# Side-chain changes in a minibinder against a VOC domain-containing protein

The target is a VOC domain-containing protein from the Terrabacteria group.

Target sequence: MTSNHITSLHIRSVPVLDQDEALDFYTSHLGFEVRDDIDLGFMRWLTVGVPGQDTSLLLELVGGPQHDEATAAQVRELVTKGALGGLFLQSSDVHATYAALVDAGVEVTQEPVQQPYGTDFGIRDPFGNHIRIAQPNGASPQEVQEQYDSADA

Starting minibinder: GWSRKRLIRYGKQFLRAVRKAAKDPLFDKEVIKEFEEQLERLLEKLESGELSQEEIDELWREFYRIYYSFIFYIQDTRRRQKKKKKKKKQ

Folding the sequences together gives this model.
């Protein structure tokens, strides 16, 4: 029996600068589905998720109730710079995903590169958040370490 | 500290949204009424006189409790509705 009692990562927030633009990006370009879209008056509770997965992203407009105007301005600047934490996603076909995102005009930060753990590439969402997308190759951590050790030799 | 003025504005905006939810037949009117009353009491405290920054900060924490409780209620209600639809299709 697990002693920690935590059972899942339920919701992770992603700071966005425009919720309609965010919704379009995550659903149309990354294949997420809408989970909640609730107008609370002071804010819009907007969540999306990968079909078949329980975890949701809260597409959270910067400047919500926890931030005064000065703090909101600072967070907005950090998002634009790509200075906040990123998302790590997986794809069943990383090259097809990459090609579709390029065709859509999405900002690419790194073209697909083969790594010991799989092939990955980097993009930014429309606001500046970094997203890494990978197709794992099924290698064990030991096999990955062995590849790194061989490359250094 | 947290802003009294902002909390009054957000509280009023939220109260309007909760009152709109009372018109939706999916939601239990008595539960929505409880949320309305919590927000009305919060606003009354905010508008009633002089408050220390500590008291304002506590009212912000109360606002967050109401806000998260309302989200949880909406989610739970929608989950129960999905179960009802699943049973009908079986």
């Amino acid at each position: 029996m697990t002693s920690n009692h935590i059972t899942s990562l339920h919701i992770r927030s992603v700071p966005v600068l425009d919720q309609d633009e965010a919704l379009d990006f995550y659903t149309s370009h990354l294949g997420f589905e809408v989970r909640d879209d609730i107008d609370l008056g002071f804010m819009r509770w907007l969540t999306v998720g990968v079909p078949g997965q329980d975890t949701s992203l809260l597409l959270e407009l910067v400047g919500g109730p926890q931030h005064d105007e000065a703090t909101a301005a600072q967070v907005r600047e950090l998002v634009t710079k790509g200075a906040l934490g990123g998302l790590f996603l997986q794809s069943s076909d990383v090259h097809a995903t990459y090609a579709a995102l390029v065709d859509a005009g999405v900002e690419v930060t790194q073209e697909p590169v083969q790594q010991p753990y799989g092939t990955d590439f980097g993009i930014r969402d429309p606001f500046g958040n970094h997203i890494r997308i990978a197709q794992p190759n099924g290698a064990s951590p030991q096999e990955v370490q062995e590849q790194y050790d061989s490359a250094d030799a | 500290g947290w802003s009294r003025k902002r909390l009054i504005r957000y509280g009023k905006q939220f109260l309007r949204a909760v009152r709109k939810a009372a018109k939706d037949p999916l939601f239990d009117k008595e539960v929505i009424k409880e949320f309305e009353e919590q927000l009305e009491r919060l606003l009354e405290k905010l508008e009633s006189g002089e408050l220390s920054q500590e008291e304002i900060d506590e009212l912000w924490r109360e606002f967050y409790r109401i806000y998260y409780s309302f989200i949880f209620y909406i989610q739970d209600t929608r989950r129960r509705q999905k179960k009802k639809k699943k049973k009908k299709k079986q």

Every complex described here is a computed model, and every binding outcome is a prediction rather than a measurement.

## The target's loops at L40 and Q66

The first variant makes two changes to the starting design, our initial baseline: W2L and F14V. The binder's W2 sits in a loop against target Q66, while F14, in helix 1, touches target L40 and F42.

Predicted binding is greatly reduced, and both changes are dropped. The variant cannot be placed reliably on the target, so its contacts are unknown. Shrinking two aromatic side chains plausibly removes useful packing, but their effects cannot be separated.

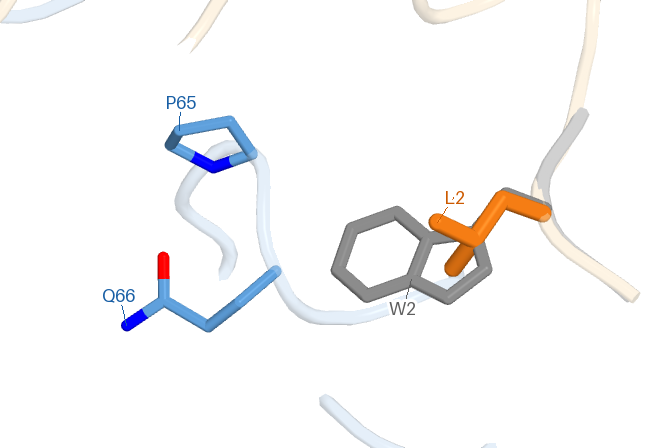
W2L near target P65 and Q66, with the variant laid onto the earlier pose, the old side chain in gray, the new one in orange and target residues in blue. In every panel, a dashed line is a polar contact in that particular model; only those that persist from model to model count as bonds in the text.

Next, F14Y is paired with I71V. The binder's F14 rests on target L40 and F42, and I71, in helix 3, on target L40 and W45.

The result is a large predicted loss, so the baseline stays. Both new residues keep those partners, although binder R6 loses contacts with target P65 and D68. An added hydroxyl in a nonpolar patch could be costly, as could the looser fit of valine.

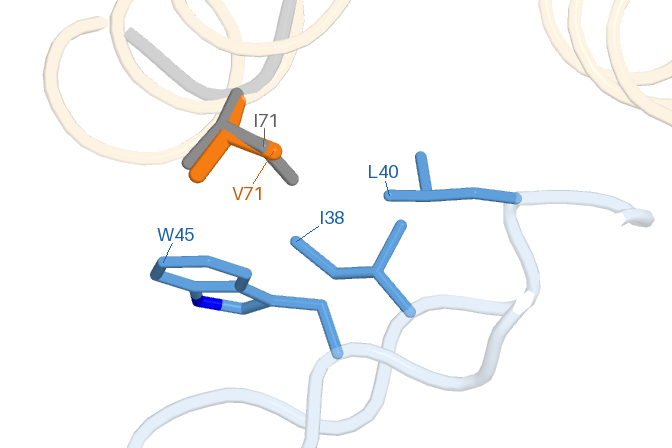
I71V with target I38, L40 and W45.

F14M, made alone, replaces the ring that touches target L40 and F42 with a flexible, nonpolar chain.

Predicted binding is essentially unchanged, and F14 is retained. Methionine touches target F42 but no longer L40, and binder R6 loses the same contacts as in the previous variant. Those losses therefore need not be damaging, and methionine may be adaptable enough to stand in for the ring.

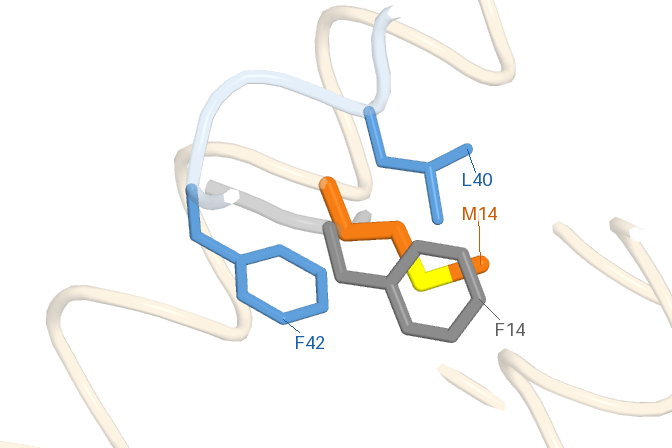
F14M with target L40 and F42.

Another variant combines F14L with Y67F. Both binder positions touch target L40 and F42, and Y67, in helix 3, also reaches target M43 and W45.

The modelled interaction gets much weaker, and neither change is kept. The binder's F67 has the same partners as the tyrosine, while L14 touches only target F42. Methionine also lost L40 without a penalty, so the contacts do not explain this result. The branched shape of leucine is one possible cause.

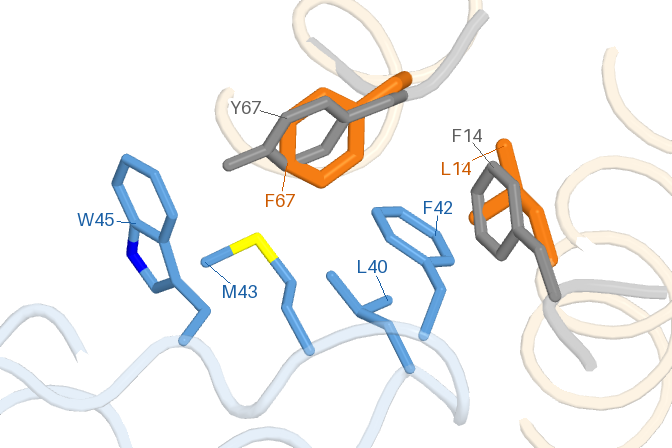
Y67F and F14L with target L40, F42, M43 and W45.

## The target's strands and the adjoining loop

Q75I changes a residue in the binder's helix 3 that lies against target D36 and forms a hydrogen bond with it.

Predicted binding improves, and this variant becomes the baseline. Isoleucine gives up the hydrogen bond but touches target D36, I38 and W45. Covering this largely nonpolar strand surface is probably worth more than a polar bond for which water competes. Farther away, binder W2 gains contact with target H67 and D68.

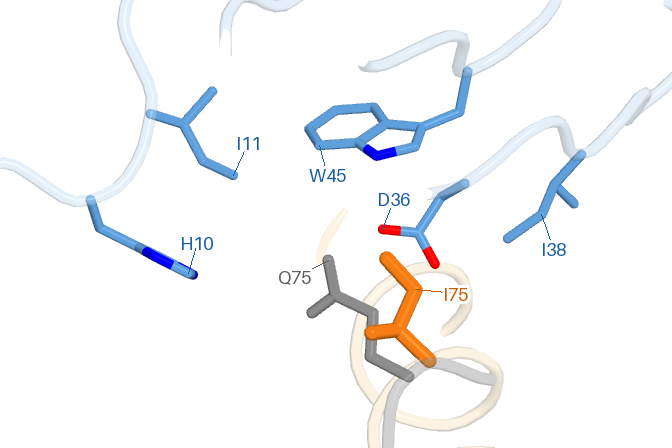
Q75I with target H10, I11, D36, I38 and W45.

F70K puts a lysine in helix 3, where the binder's phenylalanine leans on target L40.

A large predicted loss follows, and F70 stays. Lysine makes no lasting contact with the target, and binder Y67 also loses touch with target L40. New contacts farther along the binder do not compensate. The likely problem is a charge replacing nonpolar cover over the leucine.

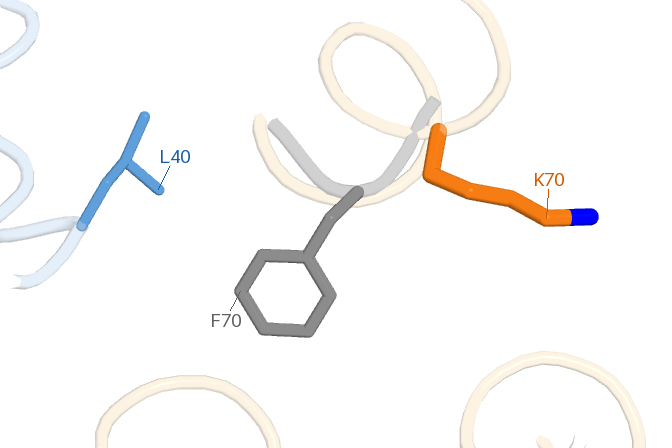
F70K with target L40.

F14Y now comes with R78M. The binder's F14 contacts target L40 and F42, whereas R78, in helix 3, only grazes target I38.

Predicted binding falls sharply, and the pair is discarded. The binder's M78 settles against target I38, but Y14 keeps only F42, and its helix 1 neighbours Y10, Q13 and A17 lose contacts with the same target loop. Both variants containing F14Y fare badly, which casts suspicion on the hydroxyl, although neither isolates it.

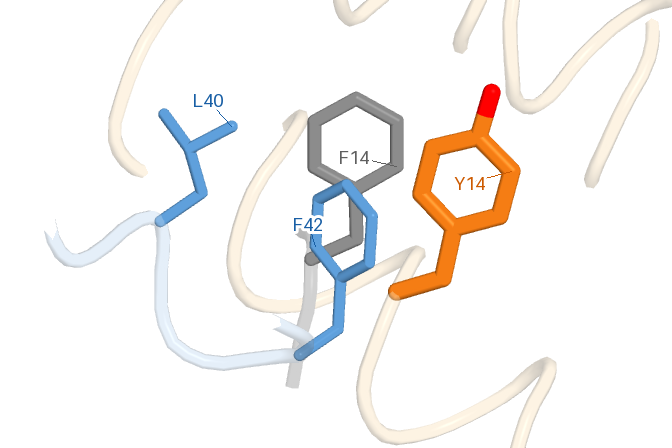
F14Y with target L40 and F42.

## The two ends of the interface

W2F places a smaller aromatic ring in the binder's N-terminal loop, where the baseline's tryptophan lies against target H67 and D68.

The modelled interaction gets stronger, so W2F joins Q75I in the baseline. Phenylalanine touches target Q66 as well as H67 and D68. In helix 3, Y67 trades target L40 for P65, and I71 trades target I38 for M43. The compact ring may fit this loop more easily and let the binder settle a little differently.

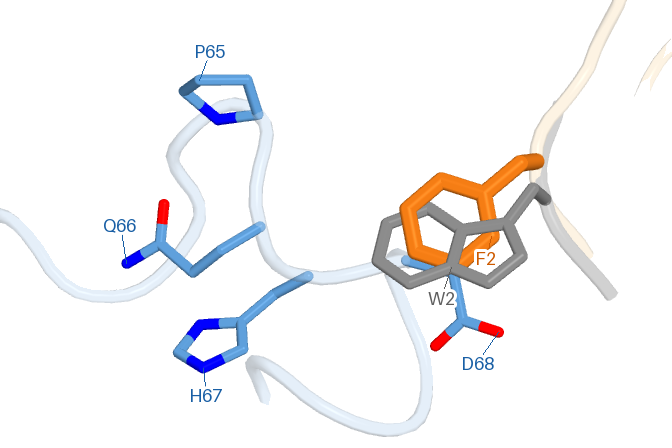
W2F with target P65, Q66, H67 and D68.

The next variant carries F14L and I75K. In the current baseline, F14 touches target L40 and F42, and I75 touches target D36 and I38.

This brings a large predicted loss, leaving the baseline as it is. Leucine keeps both partners, while lysine forms a salt bridge with target D36 but loses I38. Binder F2 also loses target H67 and D68. The charge pair may be a poor exchange for nonpolar packing, but F14L, present in an earlier large loss, could equally be responsible.

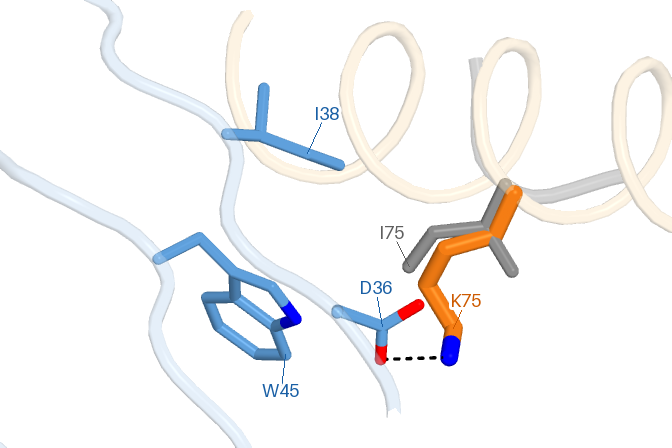
I75K with target D36, I38 and W45.

## Around the target's F42 and P65

Q13L and R78Y are made together. The binder's Q13, in helix 1, lies against target G41 and F42, and R78 brushes target D37 and I38.

Predicted binding is reduced, and neither change carries forward. Leucine touches F42 but not G41, and tyrosine makes only marginal contact with I38. The contacts gained with W2F also disappear. The new side chains seem to add hydrophobic surface without burying much of it against the target.

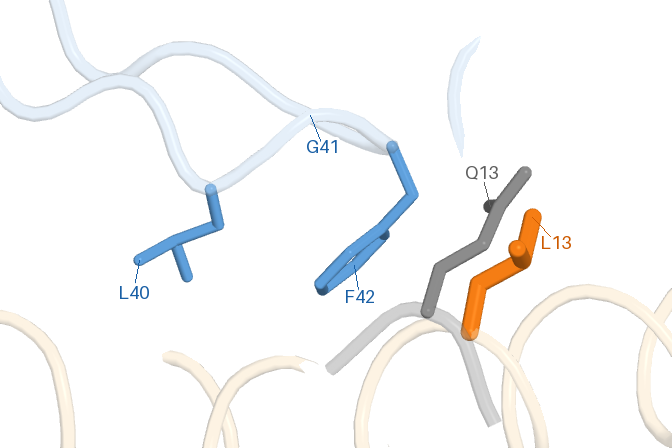
Q13L with target L40, G41 and F42.

Y10W enlarges a ring in the binder's helix 1 that spans target F42 and P65.

The modelled interaction stays about as strong, and Y10 remains. Tryptophan keeps both partners and adds target G64. Meanwhile, binder R6 gains a salt bridge with target E69 but loses hydrogen bonds to the backbone of target G64 and H67. The gains and losses may simply cancel.

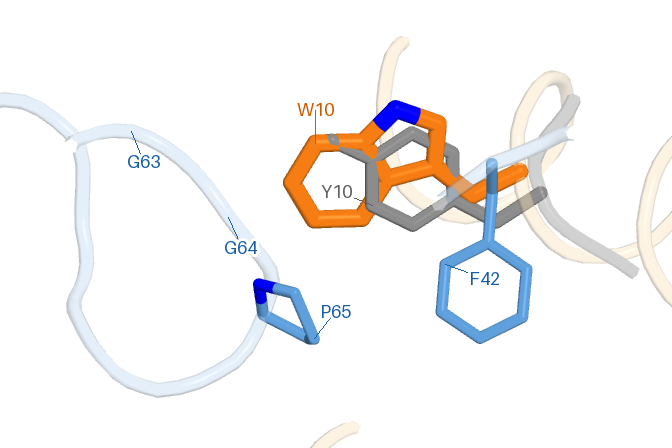
Y10W with target F42, G63, G64 and P65.

Y64M and Y67M replace two tyrosines about a turn apart in helix 3. In this baseline, Y64 has no persistent target contact, while Y67 touches target F42, M43 and P65.

The pair gives a predicted gain, and both changes enter the baseline. The binder's M64 lies against target P65 and Q66, M67 keeps the tyrosine's partners, and the backbone of G1 gains a hydrogen bond to target D68. Flexible methionines may follow the loop surfaces better than rigid rings. The new packing at position 64 is suggestive, but neither change can be credited alone.

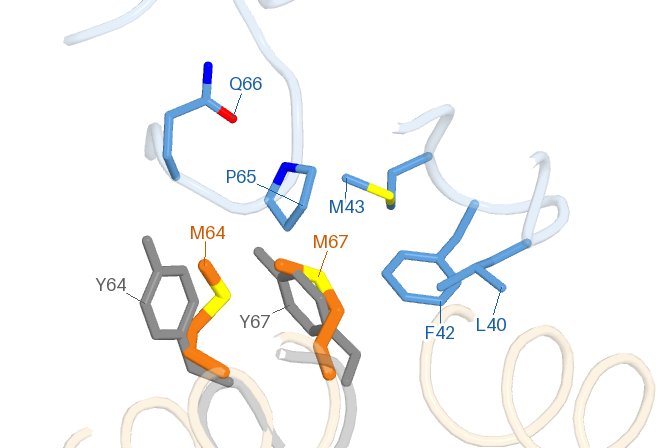
Y67M and Y64M with target L40, F42, M43, P65 and Q66.

## Helix 3 along the target's strands

R78Q removes the charge from a binder residue that only skims target D37 and I38.

There is no appreciable predicted gain or loss, and the baseline holds. Glutamine finds no stable partner on the target, which suggests that the arginine's light contact contributes little.

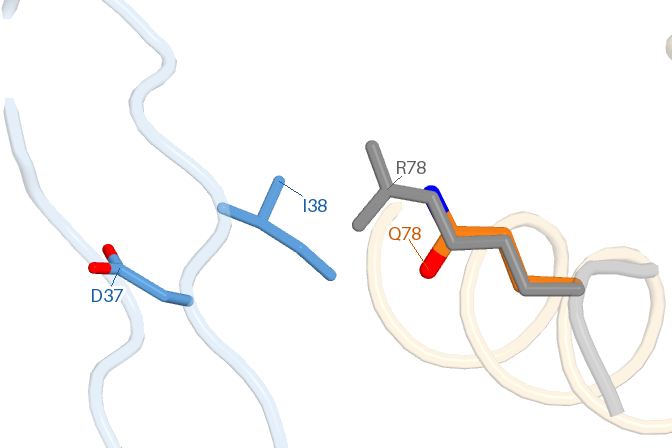
R78Q with target D37 and I38.

R78K keeps the positive charge but shortens the same side chain, at the fringe of target D37 and I38.

Predicted binding again stays level, so arginine is kept. Lysine also makes no sustained target contact. Taken with the glutamine result, this implies that positive charge matters little here.

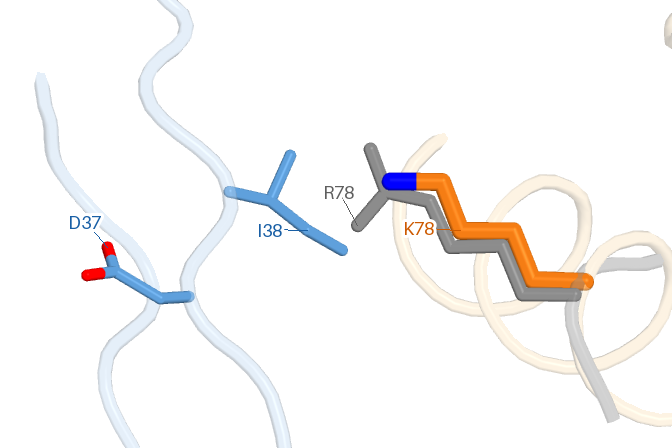
R78K with target D37 and I38.

F72Q and R79E change two more helix 3 residues. The binder's F72 rests on target I11 and W45, and R79 forms a salt bridge with target D36.

Predicted binding is about the same, and the changes are not adopted. Neither new residue holds a contact with the target, so the contacts alone do not explain the tolerance. Perhaps these interactions are peripheral and exposed enough to contribute little.

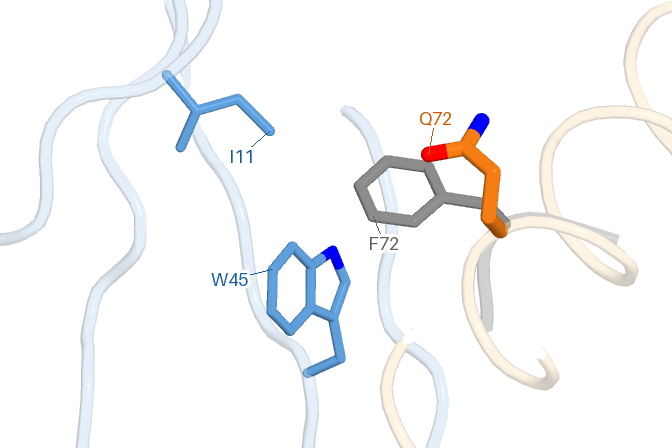
F72Q with target I11 and W45.

I75M puts an unbranched chain where the binder's isoleucine touches target D36 and I38.

The modelled interaction is of similar strength, and I75 stays. Methionine touches target D36 and W45, while binder F72 loses its contact with W45. One nonpolar contact appears to substitute for another, suggesting that position 75 accepts more than one hydrophobic shape.

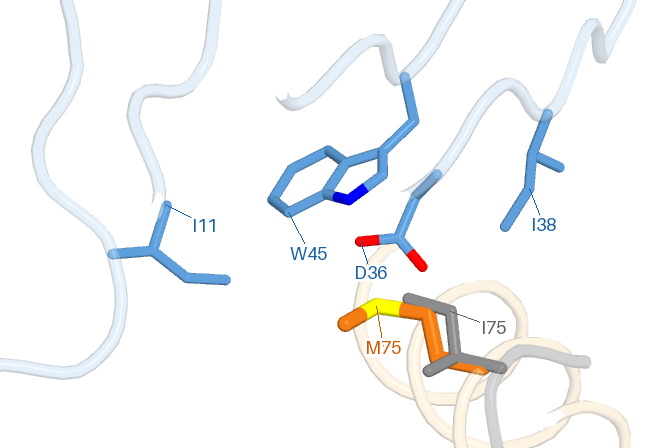
I75M with target I11, D36, I38 and W45.

## The whole interface

The best design carries W2F, Y64M, Y67M and Q75I, and its predicted binding is greatly improved over the start, with a confidently modelled interface.

Final sequence: GFSRKRLIRYGKQFLRAVRKAAKDPLFDKEVIKEFEEQLERLLEKLESGELSQEEIDELWREFMRIMYSFIFYIIDTRRRQKKKKKKKKQ

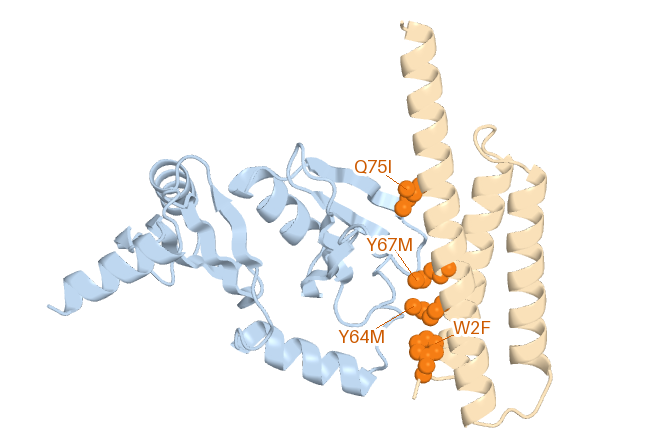
The whole final complex, with the target in pale blue, the binder in pale orange and the side chains that differ from the start as orange spheres.

The predictions favor a binder that covers the target's L40, F42, M43 and W45 with nonpolar side chains. Binder Y10, F14 and A17 supply this cover from helix 1, and F63, M67, F70 and I71 from helix 3. Position 10 accepts tyrosine or tryptophan, and position 14 phenylalanine or methionine. Lysine at position 70 is best avoided. Valine, leucine and tyrosine at position 14 are suspect, although their large predicted losses all involve a second change.

Along the target loop from G63 to D68, the models prefer phenylalanine to tryptophan at binder position 2, and methionines to tyrosines at 64 and 67 when changed together. Binder R6 supplies hydrogen bonds to this loop's backbone. Over the target's strands, the predictions favor isoleucine or methionine at binder position 75, even beside the acidic D36. Binder positions 72, 78 and 79 tolerate the polar replacements tried, so preserving the central nonpolar packing looks more valuable than securing a salt bridge at the edge.